Client: A histidine, the phosphate carrier typical of Hpt domains, marks this site on the Hpt domain-containing protein from Abyssibacter. My binder is an antibody Fv, numbered sequentially along each chain.

The target is: MNQQPACDLVALQELLGDASVVQEICRLFLSSSSEARAGMEHHAQTGDDRAFAREAHKLKGICGNVQAIRLRGICEELELSSESLPSRWTRLQPALDRELTLVRGLIKSTVGN

The starting Fv is: VH: EVQLQQSGAELVRPGALVKLSCKASGFTLTDHYTHWVKQRPEQGLELIGWINPESGKTIYDPKFQDKASITADTSSNTAYLQLSSLTSEDTAVYYCARTPSPKRGYWGQGTTLTVSS VL: DIKMTQSPSSMSASLGESVTITCKASRDFGMVISWYQQKPWKSPKTLIYYNIFLSDGVPSRFSGSGSGQDYSLTISSLESDDTATYYCLQLTRNHWTFGSGTKLELK

Co-folded model of the target and the binder:
Amino acid sequence: MNQQPACDLVALQELLGDASVVQEICRLFLSSSSEARAGMEHHAQTGDDRAFAREAHKLKGICGNVQAIRLRGICEELELSSESLPSRWTRLQPALDRELTLVRGLIKSTVGN
Amino acid sequence: EVQLQQSGAELVRPGALVKLSCKASGFTLTDHYTHWVKQRPEQGLELIGWINPESGKTIYDPKFQDKASITADTSSNTAYLQLSSLTSEDTAVYYCARTPSPKRGYWGQGTTLTVSS
Amino acid sequence: DIKMTQSPSSMSASLGESVTITCKASRDFGMVISWYQQKPWKSPKTLIYYNIFLSDGVPSRFSGSGSGQDYSLTISSLESDDTATYYCLQLTRNHWTFGSGTKLELK
Repeated sequence: MNQQPACDLVALQELLGDASVVQEICRLFLSSSSEARAGMEHHAQTGDDRAFAREAHKLKGICGNVQAIRLRGICEELELSSESLPSRWTRLQPALDRELTLVRGLIKSTVGN
Repeated sequence: EVQLQQSGAELVRPGALVKLSCKASGFTLTDHYTHWVKQRPEQGLELIGWINPESGKTIYDPKFQDKASITADTSSNTAYLQLSSLTSEDTAVYYCARTPSPKRGYWGQGTTLTVSS
Repeated sequence: DIKMTQSPSSMSASLGESVTITCKASRDFGMVISWYQQKPWKSPKTLIYYNIFLSDGVPSRFSGSGSGQDYSLTISSLESDDTATYYCLQLTRNHWTFGSGTKLELK
């Protein structure tokens, strides 16, 4: 497996230079990713494809802020796939949850547990 | 309330030097970087540079390296932009802006500089 | 050297329509993008920060999206108060790079 990290907070710190801004982005990721994940679960249960895609889109966006490339790719496929919502949710949810757990773990260690 | 109050409009001749001010109120200048931005009529926004008022460190866009000097006076809670060797290309509105957090990105009201013979 | 290409440079639209303004970065380097609204004779005001987050008091009909090199601002259900120039901004500690601006006028 190639050495691509789950996210890249070192690169983010290099880009922004201000630790307080990095901390704010990290805190926003934790709250926003939790909301988006819960929204995706709810809309998958009710079959609301458009609302599901909106939550996947939101999560994709915040993955960019922390350079979570693999998680972003999963979110993009969840948002844009022509596969039915039940089918793509069943197929991709395990990978989404694994990557989200990895990214959130790294981010929590940065903002303090 | 957080505010950035800029000095008044300036009308100056070519070749002159001008110093524009940006006074912070509602926060301590050293808690945030201060950015200076130029906007010519019917033109977009251009970064001039910024200062970390705590350390005095400055960074300039290369286009302004020989034009601008950014300073801060922490005792008066004020940042400054000095522009030298003025030409008609320097006629613009100049903004100061703070951003340690983009959610609360504050801009001063702008200072109009007119360079005219 | 980072360039932000913003399009269109101007547009006209009717009340209630939806419009999209785009910014393209010259490189993909994991950008933190903000969007600003500037009304005539006023300083810019933050609409969207960190790509998708609304600034306080900004209605939800404004939304940001994008990743990599391509970013957009969407304004749905246009109101007359939306007449303004819109700018994207890429934020780094070393440089602020602005888009060229998009002037939006309502018919």

Consultant: None of these binders has been made or assayed, so every structure and binding effect is a prediction.

Client: What does heavy-chain D31S do in CDR-H1?

Consultant: The starting Fv has no reliable pose, so the aspartate has no assignable contacts. The swap is predicted to leave binding about the same. With the negative charge gone the pose remains uncertain, and the start stays the incumbent, our best design so far.

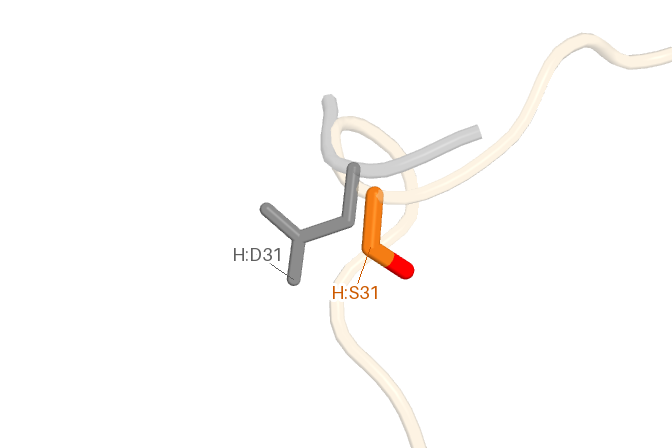
Heavy-chain D31S, old side chain gray and new orange, with no target residue (blue in close-ups) near enough to draw. Here and below, any dashes link polar atoms that lie close in one sampled model; the description keeps to bonds found in a majority of the models.

Client: And light-chain Y50N/N51I, in CDR-L2?

Consultant: Neither original residue can be placed against the target. This mutant is predicted to weaken binding. It gives up an aromatic ring and makes a polar position hydrophobic, but without a dependable pose, contacts cannot explain the result.

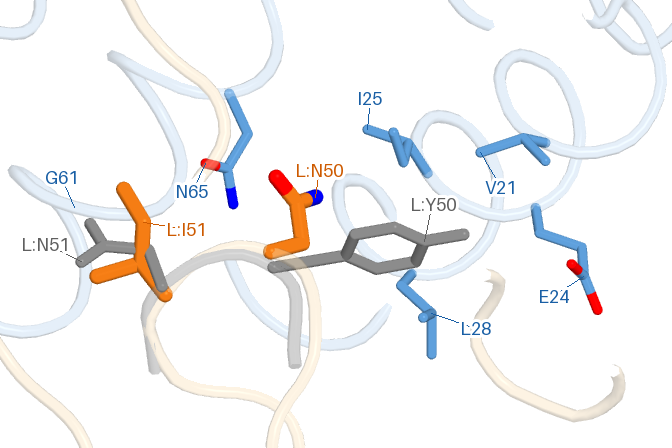
Light-chain Y50N/N51I with target V21, E24, I25, L28, G61 and N65.

Client: What about light-chain G30L/I52K?

Consultant: That adds bulk to CDR-L1 and charge to CDR-L2, at positions with unknown partners. Weaker binding is predicted. The pose is still unresolved, and neither swap can be blamed alone.

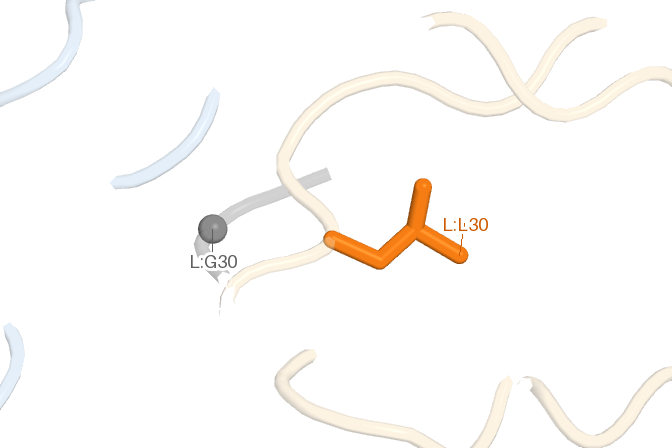
Light-chain G30L, the old binder overlaid on the new pose, with no target residue in range.

Client: Light-chain T92N, in CDR-L3?

Consultant: A branched threonine with no established contacts becomes a more polar amide. That is predicted to weaken binding, and no trustworthy pose emerges to say why.

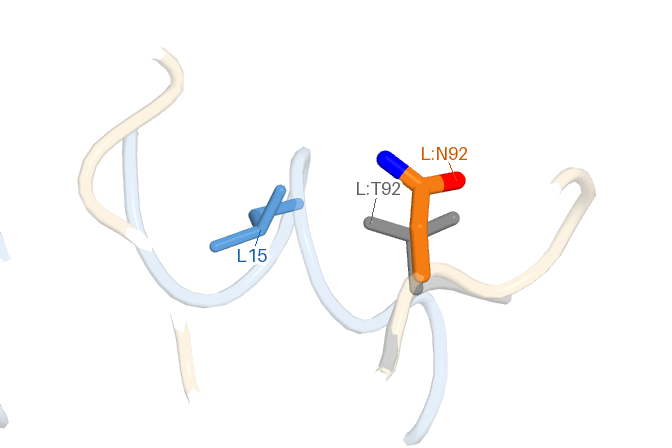
Light-chain T92N beside target L15.

Client: How does light-chain V32I/I52V fare?

Consultant: It adds a carbon in CDR-L1 and removes one in CDR-L2, again without known contacts beforehand. The pair is predicted to strengthen binding and becomes the incumbent. A credible pose appears: light-chain I32 rests against target L12, L16 and N65, and light-chain V52 against target G61. Isoleucine plausibly fills space among the leucines while valine fits over the glycine, though their contributions cannot be separated.

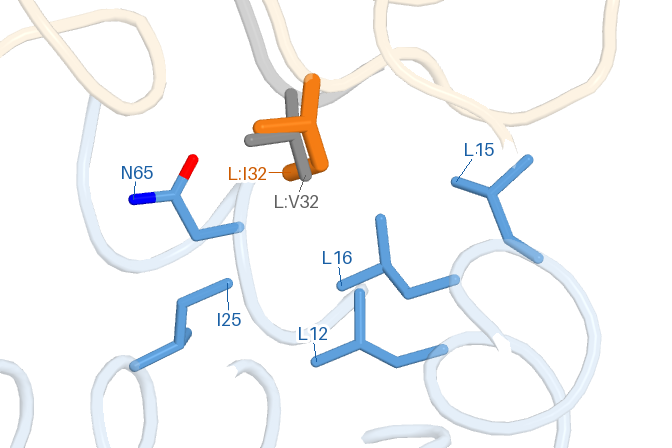
Light-chain V32I among target L12, L15, L16, I25 and N65.

Client: What if light-chain G30L is now added alone?

Consultant: The glycine only grazes target L15 and Q67. Leucine is predicted to strengthen binding, and is carried forward. It meets target A11, L12, L15 and Q67, while light-chain I32 also gains target L15, probably burying more of this hydrophobic patch. That casts suspicion on the lysine in the earlier G30L/I52K mutant, although the background differs.

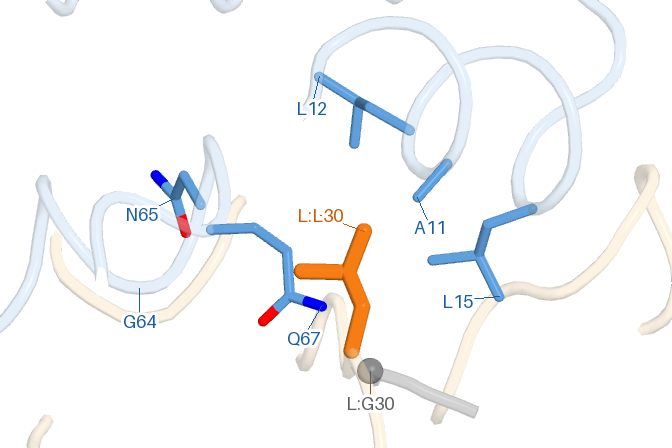
Light-chain G30L with target A11, L12, L15 and Q67.

Client: And light-chain N51A?

Consultant: This CDR-L2 asparagine hydrogen-bonds to target N65. The prediction is that alanine weakens binding. It holds no lasting contact; light-chain L30 also loses target L12 and L15, and light-chain I32 loses target L12. The hydrogen bond may therefore help seat the neighboring loop.

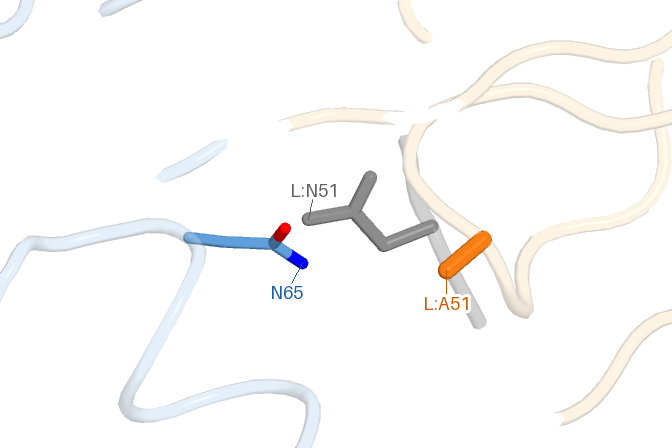
Light-chain N51A beside target N65.

Client: What about heavy-chain R104Y/light-chain F53Y?

Consultant: The CDR-H3 arginine has no stable target partner, while the CDR-L2 phenylalanine lies against target L28, S32 and I62. Together the swaps are predicted to strengthen binding, so both stay. Heavy-chain Y104 also lacks a partner, and light-chain Y53 keeps its ring on target L28 and I62. These contacts do not explain the gain.

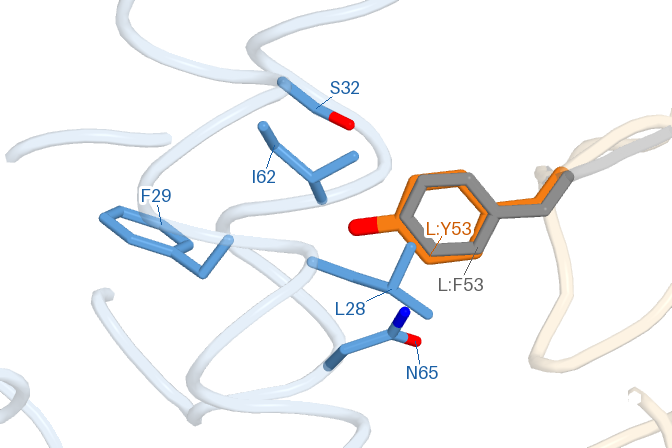
Light-chain F53Y with target L28, F29, S32, I62 and N65.

Client: What happens with light-chain Y50D?

Consultant: The tyrosine nestles against target V21, E24, I25 and L28, hydrogen-bonding to E24 and, through its own backbone, to N65. Aspartate is predicted to weaken binding greatly, and no reliable pose survives. A short carboxylate probably cannot cover that hydrophobic surface, and may repel target E24.

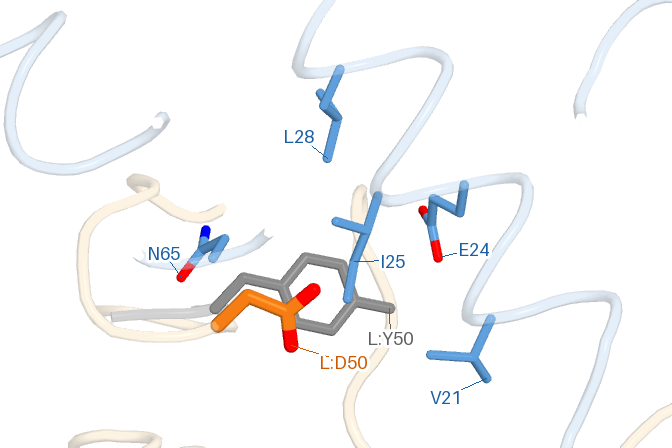
Light-chain Y50D overlaid on the earlier pose, with target V21, E24, I25, L28 and N65.

Client: And heavy-chain Y104R/light-chain R93W?

Consultant: The tyrosine makes no persistent contact. The CDR-L3 arginine lies along target L16 and G17 and shares a backbone-to-backbone hydrogen bond with target L15. Predicted binding weakens sharply, and the pose becomes uncertain. A rigid indole may fit poorly where the target helix ends, but the heavy-chain reversal could contribute too.

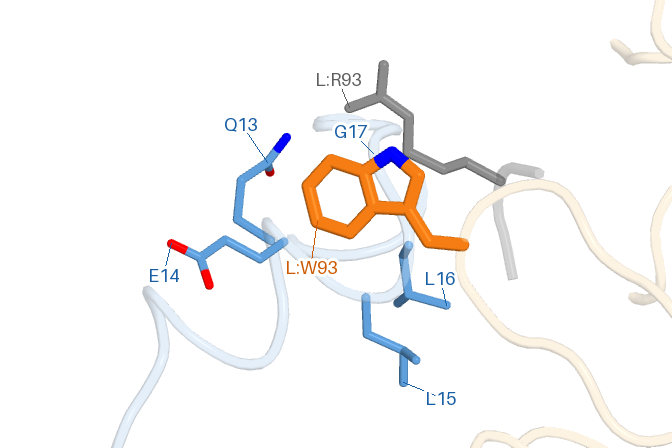
Light-chain R93W overlaid on the earlier pose, with target Q13 through G17.

Client: Light-chain I33L, in CDR-L1?

Consultant: The isoleucine has no consistent contact with the target. Leucine is predicted to strengthen binding, giving a new incumbent. It has no such contact either, so an indirect effect on loop shape is only a guess.

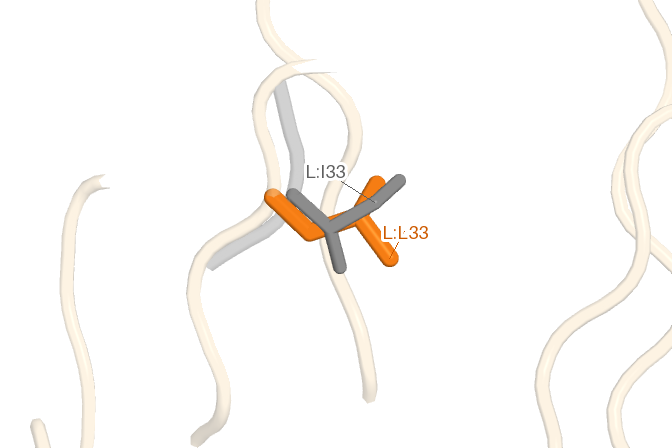
Light-chain I33L, with no target residue close enough to show.

Client: What does light-chain Y50D/Y53F do?

Consultant: Light-chain Y50 covers target V21, E24, I25 and L28, its backbone bonded to N65, while light-chain Y53 touches target L28 and I62. The mutant is predicted to weaken binding severely and has no dependable pose. Since Y50D does much the same alone, it is the likely cause.

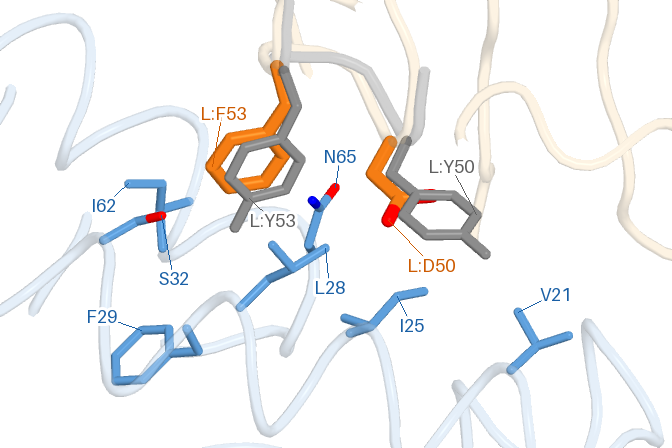
Light-chain Y50D/Y53F overlaid on the earlier pose, with target V21, I25, L28, I62 and N65.

Client: How about light-chain N51H?

Consultant: The incumbent's asparagine still hydrogen-bonds to target N65. A large weakening of binding is predicted. Histidine merely brushes target G61 and N65, while light-chain L30 loses target L12 and light-chain I32 loses target L15. Taken with alanine, this suggests the position needs both the amide's size and its bonding geometry.

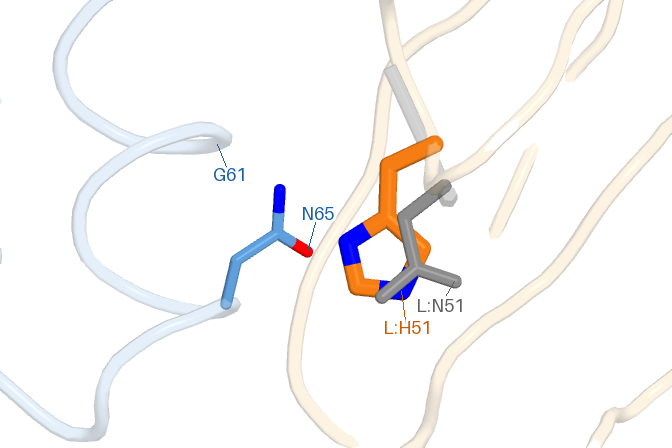
Light-chain N51H near target G61 and N65.

Client: And light-chain L30T/R93L?

Consultant: The leucine contacts target L12, L15 and Q67. The arginine lies on target L16 and G17, hydrogen-bonds to the backbone of E14, and pairs backbones with L15 and L16. Replacing both is predicted to weaken binding by a wide margin. The Fv docks differently: light-chain T30 has no steady partner, and the backbone of light-chain L93 bonds to target N65. Losing two holds around target L15 may explain it, but neither swap is isolated.

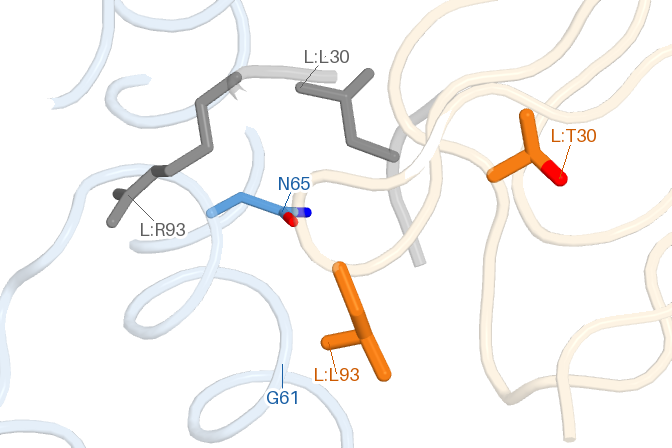
Light-chain L30T/R93L, the old binder overlaid on the new pose, with target G61 and N65.

Client: What about heavy-chain S55K/light-chain T92L?

Consultant: The CDR-H2 serine has no sustained target contact, and the threonine just skims target L15 and L16. This pair is predicted to strengthen binding and is kept. Light-chain L92 settles against target L15, although light-chain L30 loses target L12, and the lysine finds no regular partner. Better hydrophobic coverage is plausible, but the credit belongs to the pair.

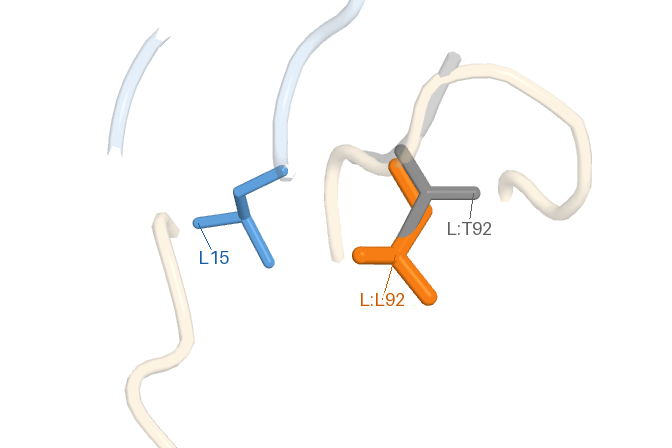
Light-chain T92L beside target L15.

Client: Which design comes out best overall?

Consultant: The one carrying heavy-chain S55K/R104Y and light-chain G30L/V32I/I33L/I52V/F53Y/T92L. It is predicted to bind far more strongly than the start, with a confidently modelled interface.

Its sequence is: VH: EVQLQQSGAELVRPGALVKLSCKASGFTLTDHYTHWVKQRPEQGLELIGWINPEKGKTIYDPKFQDKASITADTSSNTAYLQLSSLTSEDTAVYYCARTPSPKYGYWGQGTTLTVSS VL: DIKMTQSPSSMSASLGESVTITCKASRDFLMILSWYQQKPWKSPKTLIYYNVYLSDGVPSRFSGSGSGQDYSLTISSLESDDTATYYCLQLLRNHWTFGSGTKLELK

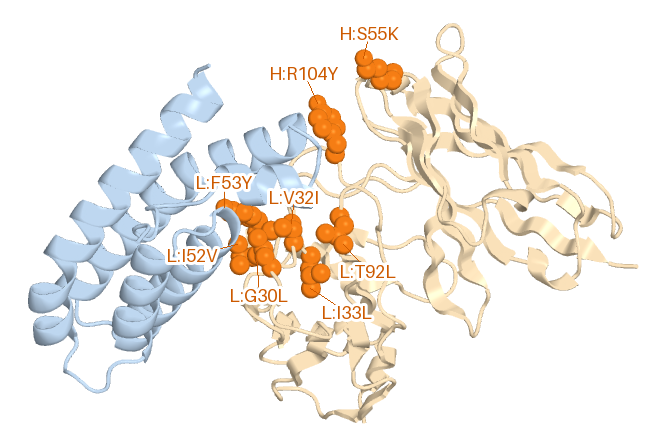
The final complex, target pale blue and binder pale orange, with side chains that differ from the start as orange spheres.

Client: So what does this target want from a binder?

Consultant: The predictions favor hydrophobic coverage of its helices, mostly by the light chain, around hydrogen bonds to target N65. Aliphatic side chains at light-chain 30, 32 and 92, alongside light-chain F29, cover the patch formed by target L12, L15 and L16. Light-chain CDR-L2 does best with tyrosine at 50 against target V21, E24, I25 and L28, asparagine at 51 for target N65, a compact valine at 52 over target G61 and I62, and an aromatic ring at 53 on target L28, S32 and I62.

Around these, light-chain R93 follows target L15 through G17, and light-chain S67 hydrogen-bonds to target R72. Heavy-chain Y33 meets target D18, and heavy-chain P102 meets target E24 and L28.

The predictions argue against aspartate at light-chain 50 and alanine or histidine at 51. Asparagine at light-chain 92 is also disfavored, at least in the starting background. Lysine at light-chain 52, threonine at 30, and tryptophan or leucine at 93 look risky too, though each appears only alongside another swap.